Fitting a nanobody to a DUF503 domain protein

A patch that mixes exposed hydrophobic side chains with charged ones poses a double problem: a binder must cover the greasy parts without stranding polar groups away from water. The target here, a DUF503 domain-containing protein from a Marinimicrobia bacterium, presents such a patch across helix, strand and loop. All structures and changes in binding below are predictions, not measurements.

Target sequence: MAVGILHLELRLLSPRSLKEKRSILKPLKNYLQKTHGVSVAEVEHQDSWQLTGLEIALVSNDRSFLQTALSQLSRSLENKFPVMLSREQVELR

Starting nanobody: EVQLVESGGGLVQAGESLRLSCAASGSISNIKAMGWYRQPPGKQREGVAAINSDGGTIYAESVKGRFAISKANAKNTVYLQMNSLRPEDTAVYYCKVLGSEGAYWGQGTQVTVSS

Structure prediction before any mutation:
């Protein structure tokens, strides 16, 4: 049994305000939760409209599944939302 | 169907410049953003630069001040001017266009910077 944590830093392409940032982040977080079954929270850069730091968690008894599933989330986000990956790290516990 | 074709890659020496072009064939609904990504040898693909429909730009910190993204008056073409190239800029460069249906990616163009 393991917990996978994906640490993401994303640059947001469109927002010119925190209100516009929220309009991108709300659907993005919802997509992660509903489509991929993960827990997600913004943990850094809450006061920046150009950046967001997310932590994403998933639990499984299959460590290979965790590595694969979490490693693919950043590409899934870049393919659906106007974001650019700045940093990515997968941690298994 | 939609295809993205990159051009302008090649072999250059450190300190030289290259200009990449990407043209989209076919129709892409409601283009939200266009950009460039790169995959260095043995590394994951990383974002380089992006431009939104309003002309707003973002850059990776490693290329800021050296690279410039732009788009042509024709809506489906994006450019990357790469100045002061360094060996660490060596990578396959991919064009990306984000529309309402999702992202389209090009096949990539090789950029090699020798010291």

Numbering runs sequentially along each chain and follows no antibody scheme. Every mutation is in the nanobody, and each variant is compared with its parent, the best design so far. The target residues discussed are Arg11 through Arg16, Gln50, Arg75 and Glu78 through Met84; all others belong to the nanobody.

The first variant changes alanine 33 to methionine in CDR1 and glycine 56 to aspartate in CDR2. Ala33 rests on the target's Leu13, which Gly56 only grazes. The pair is computed to be favorable and becomes the parent. Met33 reaches Pro82 and Val83 as well as Leu13, and Asp56 forms a salt bridge with Arg16. Added nonpolar cover and charge pairing could each contribute.

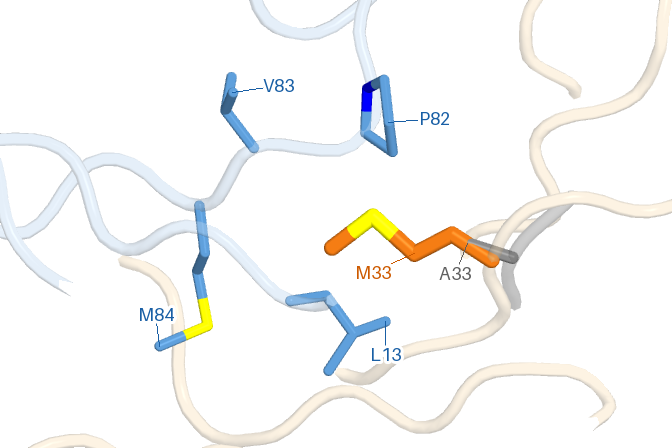
Alanine 33 to methionine near Leu13, Pro82, Val83 and Met84, with the old side chain gray, the new one orange and target residues blue. Dashes in these pictures mark polar contacts in a single prediction; only those that persist from model to model count as bonds in the text.

Next come methionine 33 to phenylalanine, aspartate 56 to lysine and isoleucine 58 to methionine. Met33 and Asp56 hold the contacts just described, while Ile58 in CDR2 lies against Arg11, Leu13 and Met84. This variant is predicted to bind far more weakly. Met58 keeps the same partners, but Phe33 misses Val83 and Lys56 loses the salt bridge. A positive charge near Arg16 may be part of the cost.

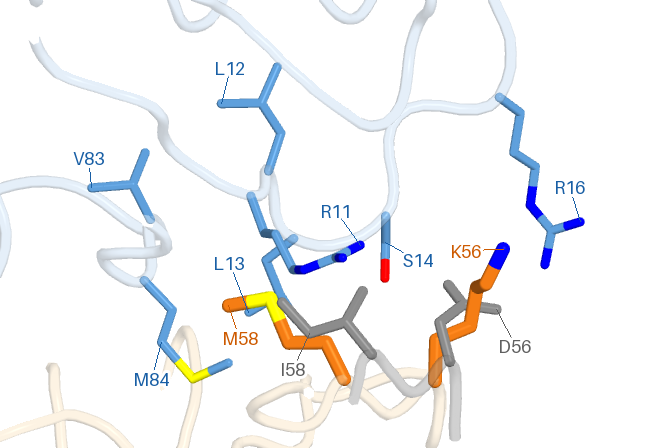
Isoleucine 58 to methionine and aspartate 56 to lysine, with Arg11, Leu13, Arg16 and Met84.

Isoleucine 58 to leucine is paired with tyrosine 59 to aspartate. Ile58 covers Arg11, Leu13 and Met84, whereas Tyr59 just brushes Arg11 and Met84. Predicted binding is about the same, so the parent stays. Leu58 and Met33 both lose Leu13, while backbone hydrogen bonds appear from Asp59 to Arg11 and from Ala103 to Asn79. The gains and losses may cancel.

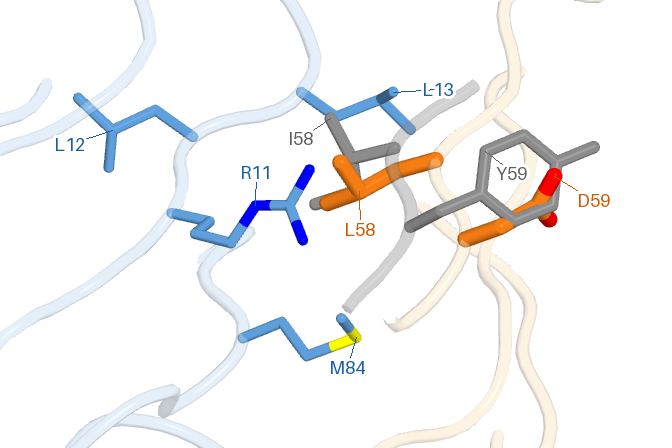
Isoleucine 58 to leucine and tyrosine 59 to aspartate, with Arg11, Leu13 and Met84.

Another variant takes isoleucine 31 to valine and asparagine 52 to glycine. Ile31 in CDR1 has no lasting target contact, and Asn52 in CDR2 skims Leu13 and Ser14. The change is computed to be neutral and is not kept. Val31 stays clear of the target and Gly52 still grazes Leu13, suggesting that neither original side chain contributes much here.

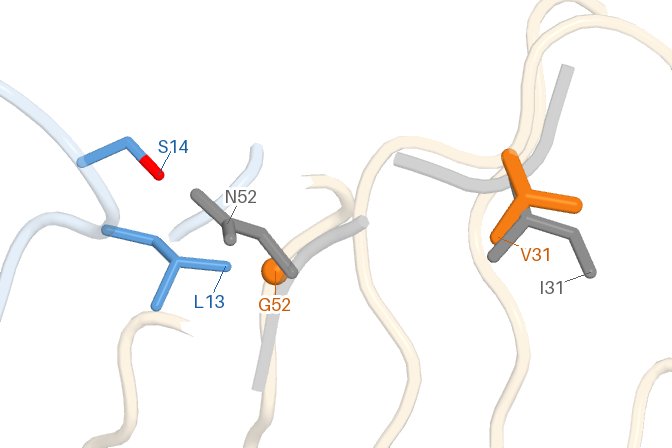
Asparagine 52 to glycine and isoleucine 31 to valine, with Leu13 and Ser14.

Alanine 50 to arginine comes with aspartate 56 to methionine. Ala50 in CDR2 sits at the edge of Leu13 and Met84, and Asp56 pairs with Arg16. The variant is much less likely to bind, by the model, and cannot be placed reliably on the target. Crowding a large cation against hydrophobic residues could be responsible, as could removing the salt bridge.

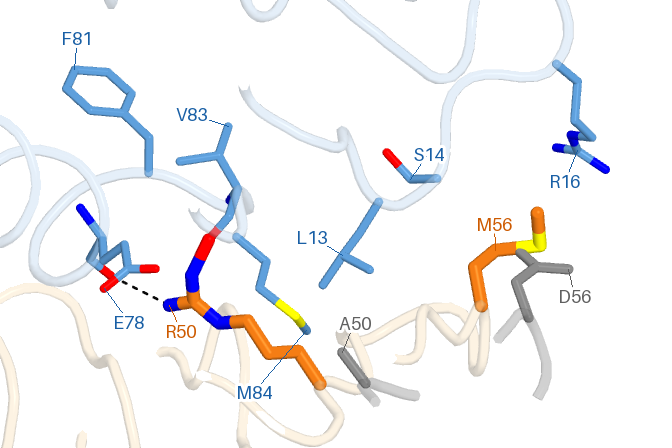
Alanine 50 to arginine and aspartate 56 to methionine, with Leu13, Arg16 and Met84.

Lysine 32 to leucine in CDR1 is combined with alanine 103 to valine in CDR3. Lys32 makes no steady contact, and Ala103 rests against Asn79. The result is expected to be a stronger binder, and both mutations carry forward. Leu32 lightly touches Leu13 and Val103 stays on Asn79, while the framework's Trp105 loses its hydrogen bond to Asn79. These contacts do not readily explain the gain.

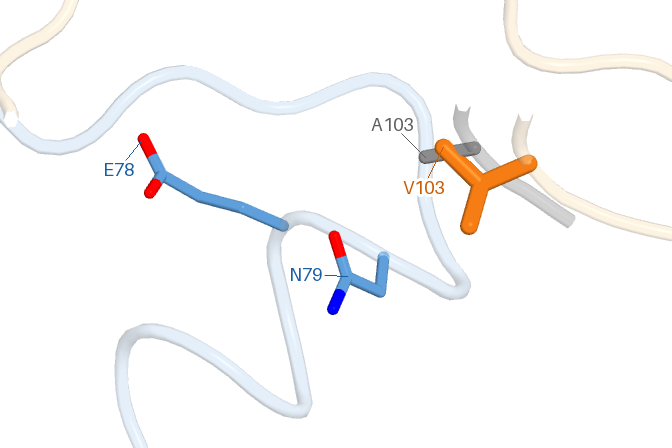
Alanine 103 to valine beside Glu78 and Asn79.

Within CDR3, one variant changes lysine 96 to serine and leucine 98 to arginine. Lys96 donates a hydrogen bond to the backbone of Glu78, and Leu98 lies on Lys80 and Phe81. The combination is computed to be strongly unfavorable, with no dependable binding geometry. Serine is probably too short to replace the lysine, and arginine may be repelled by Lys80.

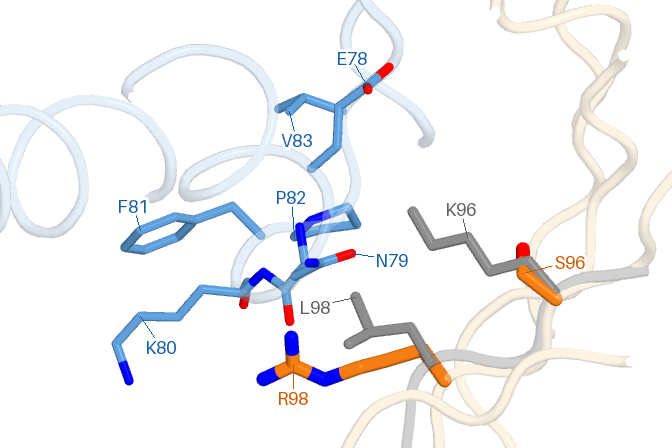
Leucine 98 to arginine and lysine 96 to serine near Glu78 through Val83, with the variant overlaid on the earlier design's pose.

Methionine 33 to phenylalanine and isoleucine 58 to methionine return, now with aspartate 54 to glycine. Met33 contacts Leu13 and Pro82, Ile58 contacts Arg11, Leu13 and Met84, and Asp54 in CDR2 has no stable partner. A far weaker binder is expected, and its placement is uncertain. Phe33 and Met58 have now appeared in two large predicted losses, which casts suspicion on the pair without singling out either.

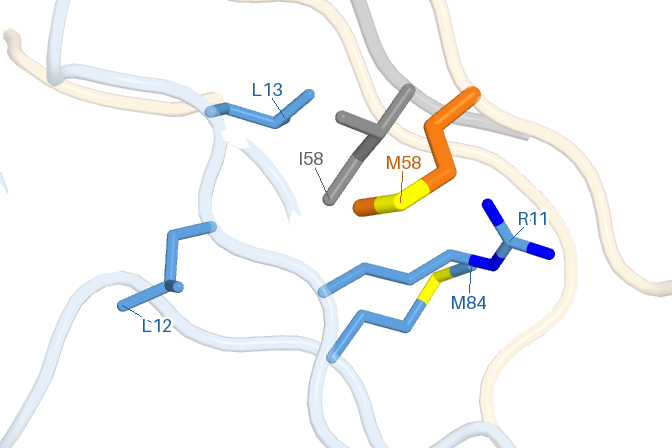
Isoleucine 58 to methionine among Arg11, Leu12, Leu13 and Met84.

Leucine 98 to alanine is tested alone, shortening the side chain that lies on Lys80 and Phe81. This variant is predicted to bind more tightly and becomes the parent. Ala98 sits on Pro82, Leu32 gains Ser14, and Met33 trades Leu13 for Val83 and Met84. Hydrogen bonds from Tyr37 to Glu78 and from Asn52 to Ser14 disappear. The smaller residue seems to let the nanobody settle into a different fit.

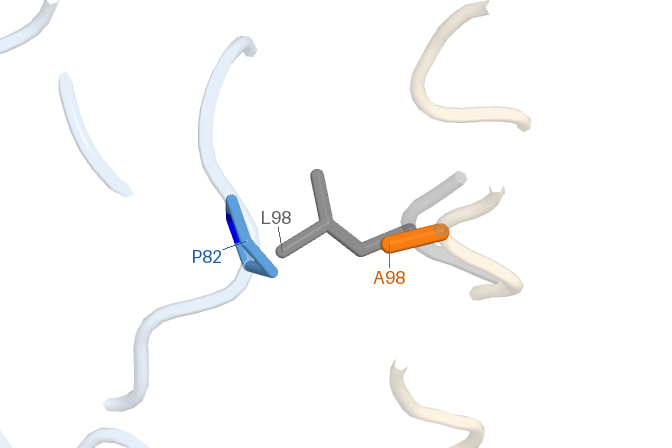
Leucine 98 to alanine beside Pro82, with the old binder overlaid on the new pose.

In CDR2, aspartate 54 to histidine joins aspartate 56 to lysine and isoleucine 58 to threonine. In this parent Asp54 holds the salt bridge to Arg16, Asp56 only skims Leu13 and Gln50, and Ile58 retains its usual partners. The variant is about as likely to bind, by the model, and is set aside. His54 hydrogen bonds to Arg16 and Lys56 to Gln50, while Thr58 loses Met84. Lys56 may be tolerated here because it displaces no salt bridge and finds another partner.

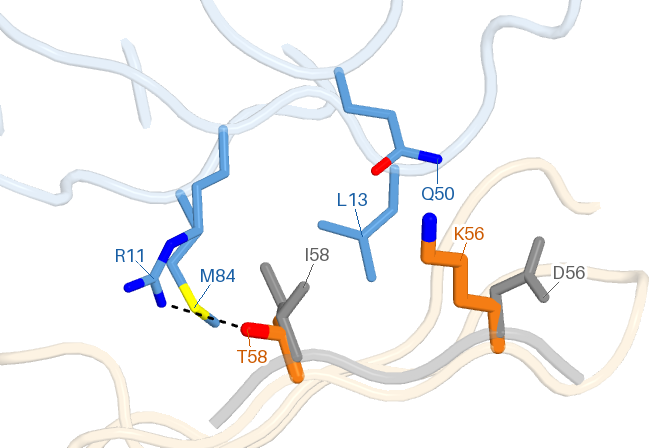
Isoleucine 58 to threonine and aspartate 56 to lysine, with Arg11, Leu13, Gln50 and Met84.

Tyrosine 59 to phenylalanine accompanies lysine 96 to arginine. Tyr59 grazes Arg11, and Lys96 now hydrogen bonds to the backbone of Glu78, Phe81 and Val83. Binding is predicted to be much weaker. Phe59 makes no steady contact. Arg96 keeps the same backbone partners, but Met33 leaves Pro82, Val83 and Met84 for Leu13, and regained contacts at Glu78 and Asn79 do not compensate. The bulkier guanidinium may disturb the neighboring packing, although its effect is not isolated.

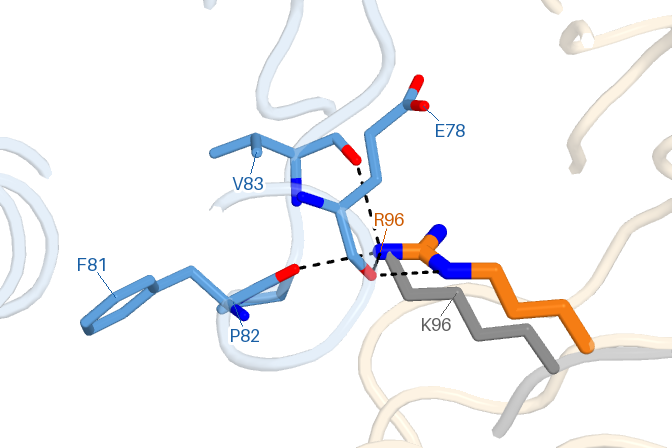
Lysine 96 to arginine among Glu78, Phe81, Pro82 and Val83.

Another CDR2 variant changes aspartate 54 to glutamine, isoleucine 58 to tyrosine and tyrosine 59 to glutamate. The old residues respectively pair with Arg16, cover Arg11, Leu13 and Met84, and brush Arg11. Together the mutations are computed to be favorable, and all enter the parent. Gln54 lies along Arg16, whose salt bridge passes back to Asp56. Tyr58 keeps the isoleucine's partners, Glu59 has none, and Ala50 gains Leu13. The broad aromatic ring may cover this patch more fully.

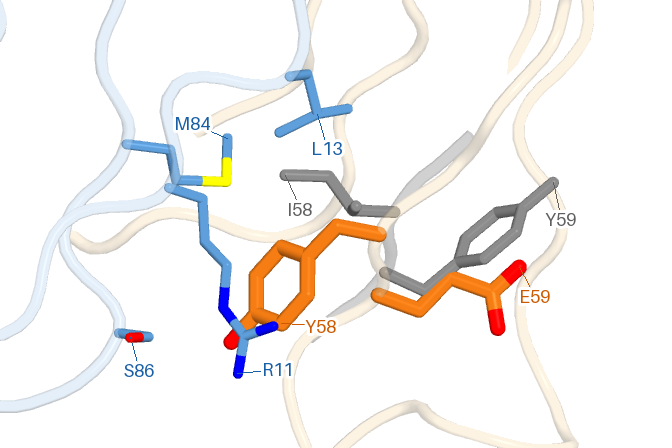
Isoleucine 58 to tyrosine and tyrosine 59 to glutamate, with Arg11, Leu13 and Met84.

Isoleucine 51 to leucine is tried with tyrosine 58 to glutamine. Ile51 in CDR2 hardly reaches Leu13, whereas Tyr58 spans Arg11, Leu13 and Met84. This is expected to be a weaker binder. Leu51 remains peripheral, and Gln58 keeps only Arg11. Uncovering Leu13 and Met84 is the likelier cause.

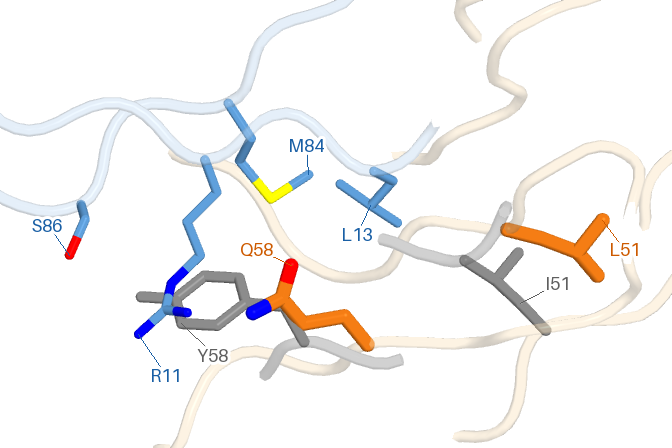
Tyrosine 58 to glutamine and isoleucine 51 to leucine, with Arg11, Leu13 and Met84.

Methionine 33 to tryptophan, made alone, replaces the side chain lying on Pro82, Val83 and Met84. Predicted binding hardly changes, and methionine is retained. Trp33 contacts Leu13, Pro82 and Val83 and hydrogen bonds to the backbone of Leu12 and Pro82. The framework's Arg45 gains a salt bridge with Glu78, but Leu32 loses Ser14 and Ala50 loses Met84, apparently an even exchange. Size alone is therefore unlikely to explain the losses in the Phe33 variants.

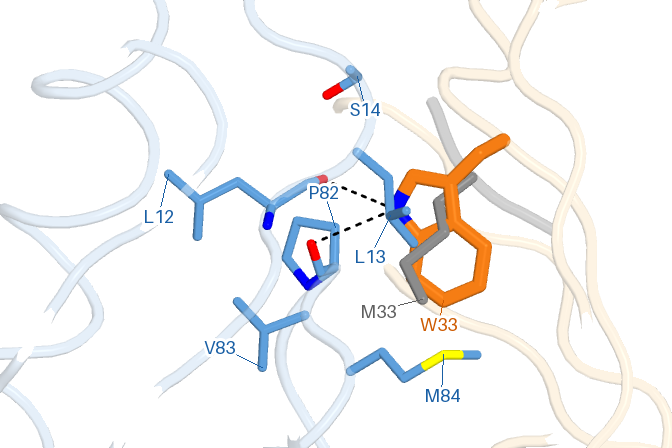
Methionine 33 to tryptophan among Leu12, Leu13, Pro82, Val83 and Met84.

Aspartate 56 to asparagine is combined with lysine 96 to tyrosine. Asp56 pairs with Arg16, and Lys96 bonds to the backbone of Glu78, Phe81 and Val83. By the model, this variant is far less likely to bind, and no convincing complex emerges. Both charges are gone, and a tyrosine ring probably cannot replace an ammonium group among backbone carbonyls.

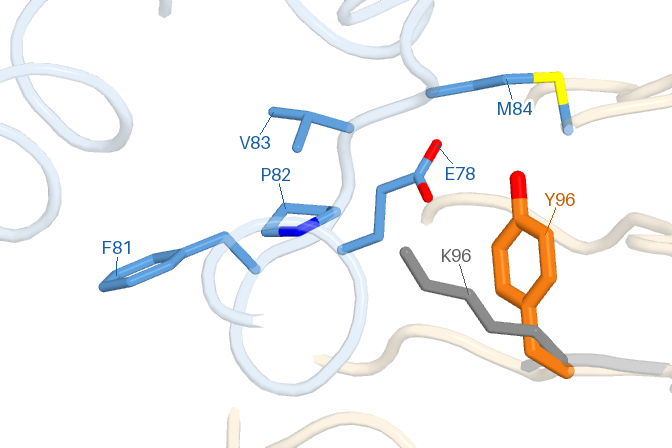
Lysine 96 to tyrosine near Glu78, Phe81 and Val83, with the variant overlaid on the earlier design's pose.

Aspartate 56 to serine comes with alanine 98 to leucine, altering the partners of Arg16 and Pro82 respectively. The pair is computed to be highly unfavorable and yields no trustworthy pose. Restoring leucine reverses an earlier predicted gain, and losing the salt bridge may add to the penalty.

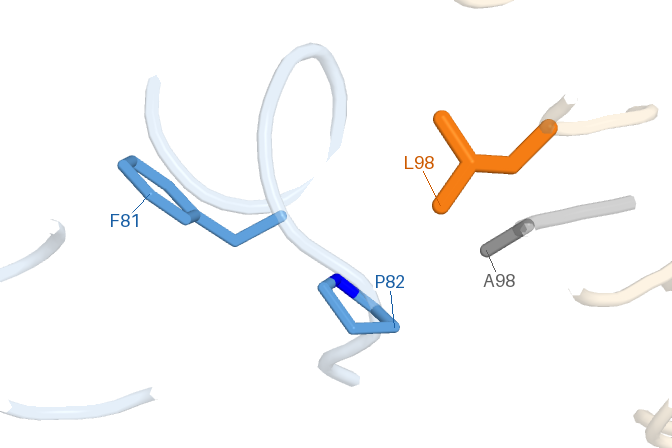
Alanine 98 to leucine beside Phe81 and Pro82.

Aspartate 56 to arginine is also tried with alanine 98 to leucine, again replacing the residues that meet Arg16 and Pro82. It is predicted to bind far more weakly. Arg56 lies against Arg16 and hydrogen bonds to the backbone of Leu13, Ser14 and Pro15, while Leu98 covers Lys80, Phe81 and Pro82. However, Leu32 loses Ser14 and Pro82, and Tyr37 trades the Val83 backbone for Glu78. The new contacts probably cannot offset adjacent like charges and a shifted fit.

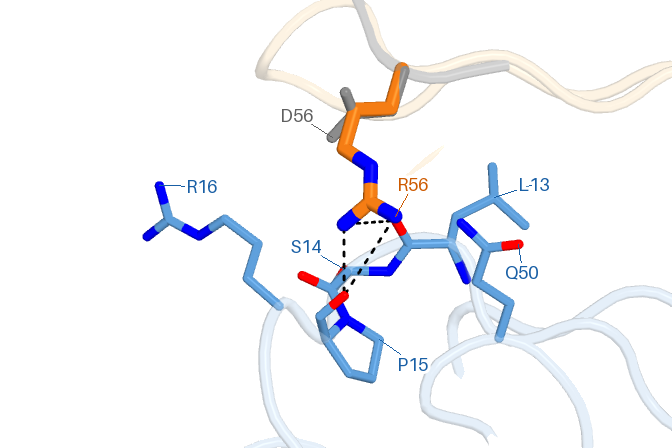
Aspartate 56 to arginine near Leu13, Ser14, Pro15 and Arg16, with the old binder overlaid on the new pose.

The best design overall is the parent carrying Leu32, Met33, Gln54, Asp56, Tyr58, Glu59, Ala98 and Val103. It is predicted to bind far more tightly than the starting nanobody, through a confidently modelled interface.

Final nanobody: EVQLVESGGGLVQAGESLRLSCAASGSISNILMMGWYRQPPGKQREGVAAINSQGDTYEAESVKGRFAISKANAKNTVYLQMNSLRPEDTAVYYCKVAGSEGVYWGQGTQVTVSS

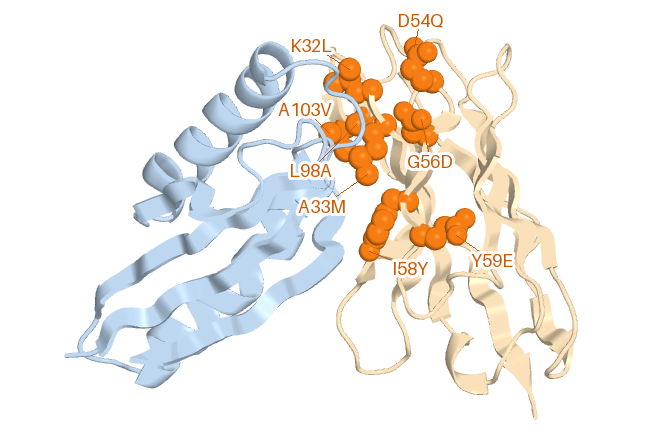
The whole final complex, with the target pale blue, the binder pale orange and side chains that differ from the start as orange spheres.

Against this target, the predictions favor nonpolar cover over Leu13 and Pro82 through Met84, with charged partners on either side. Methionine or tryptophan suits nanobody position 33, and tyrosine at 58 spans Arg11, Leu13 and Met84, with a small Ala50 nearby. Position 98 does best as alanine against Pro82, the only gain traced to a single mutation. Leu32 and Val103 extend the nonpolar rim, while the framework's Tyr37, Gln44, Arg45 and Trp105 meet the helix bearing Arg75, Glu78 and Asn79.

The favored charges are Lys96, directed at the backbone of Glu78, Phe81 and Val83, and an aspartate at 56 or 54 facing Arg16. Every variant that replaces Lys96, or removes Asp56 while it holds the salt bridge, is predicted to be far weaker, though each carries other mutations too. The predictions also argue, with the same caveat, against arginine at 50 or 98, glutamine at 58, and Phe33 combined with Met58. Extra hydrogen bonds do not reliably improve computed binding when they come at the expense of the surrounding packing.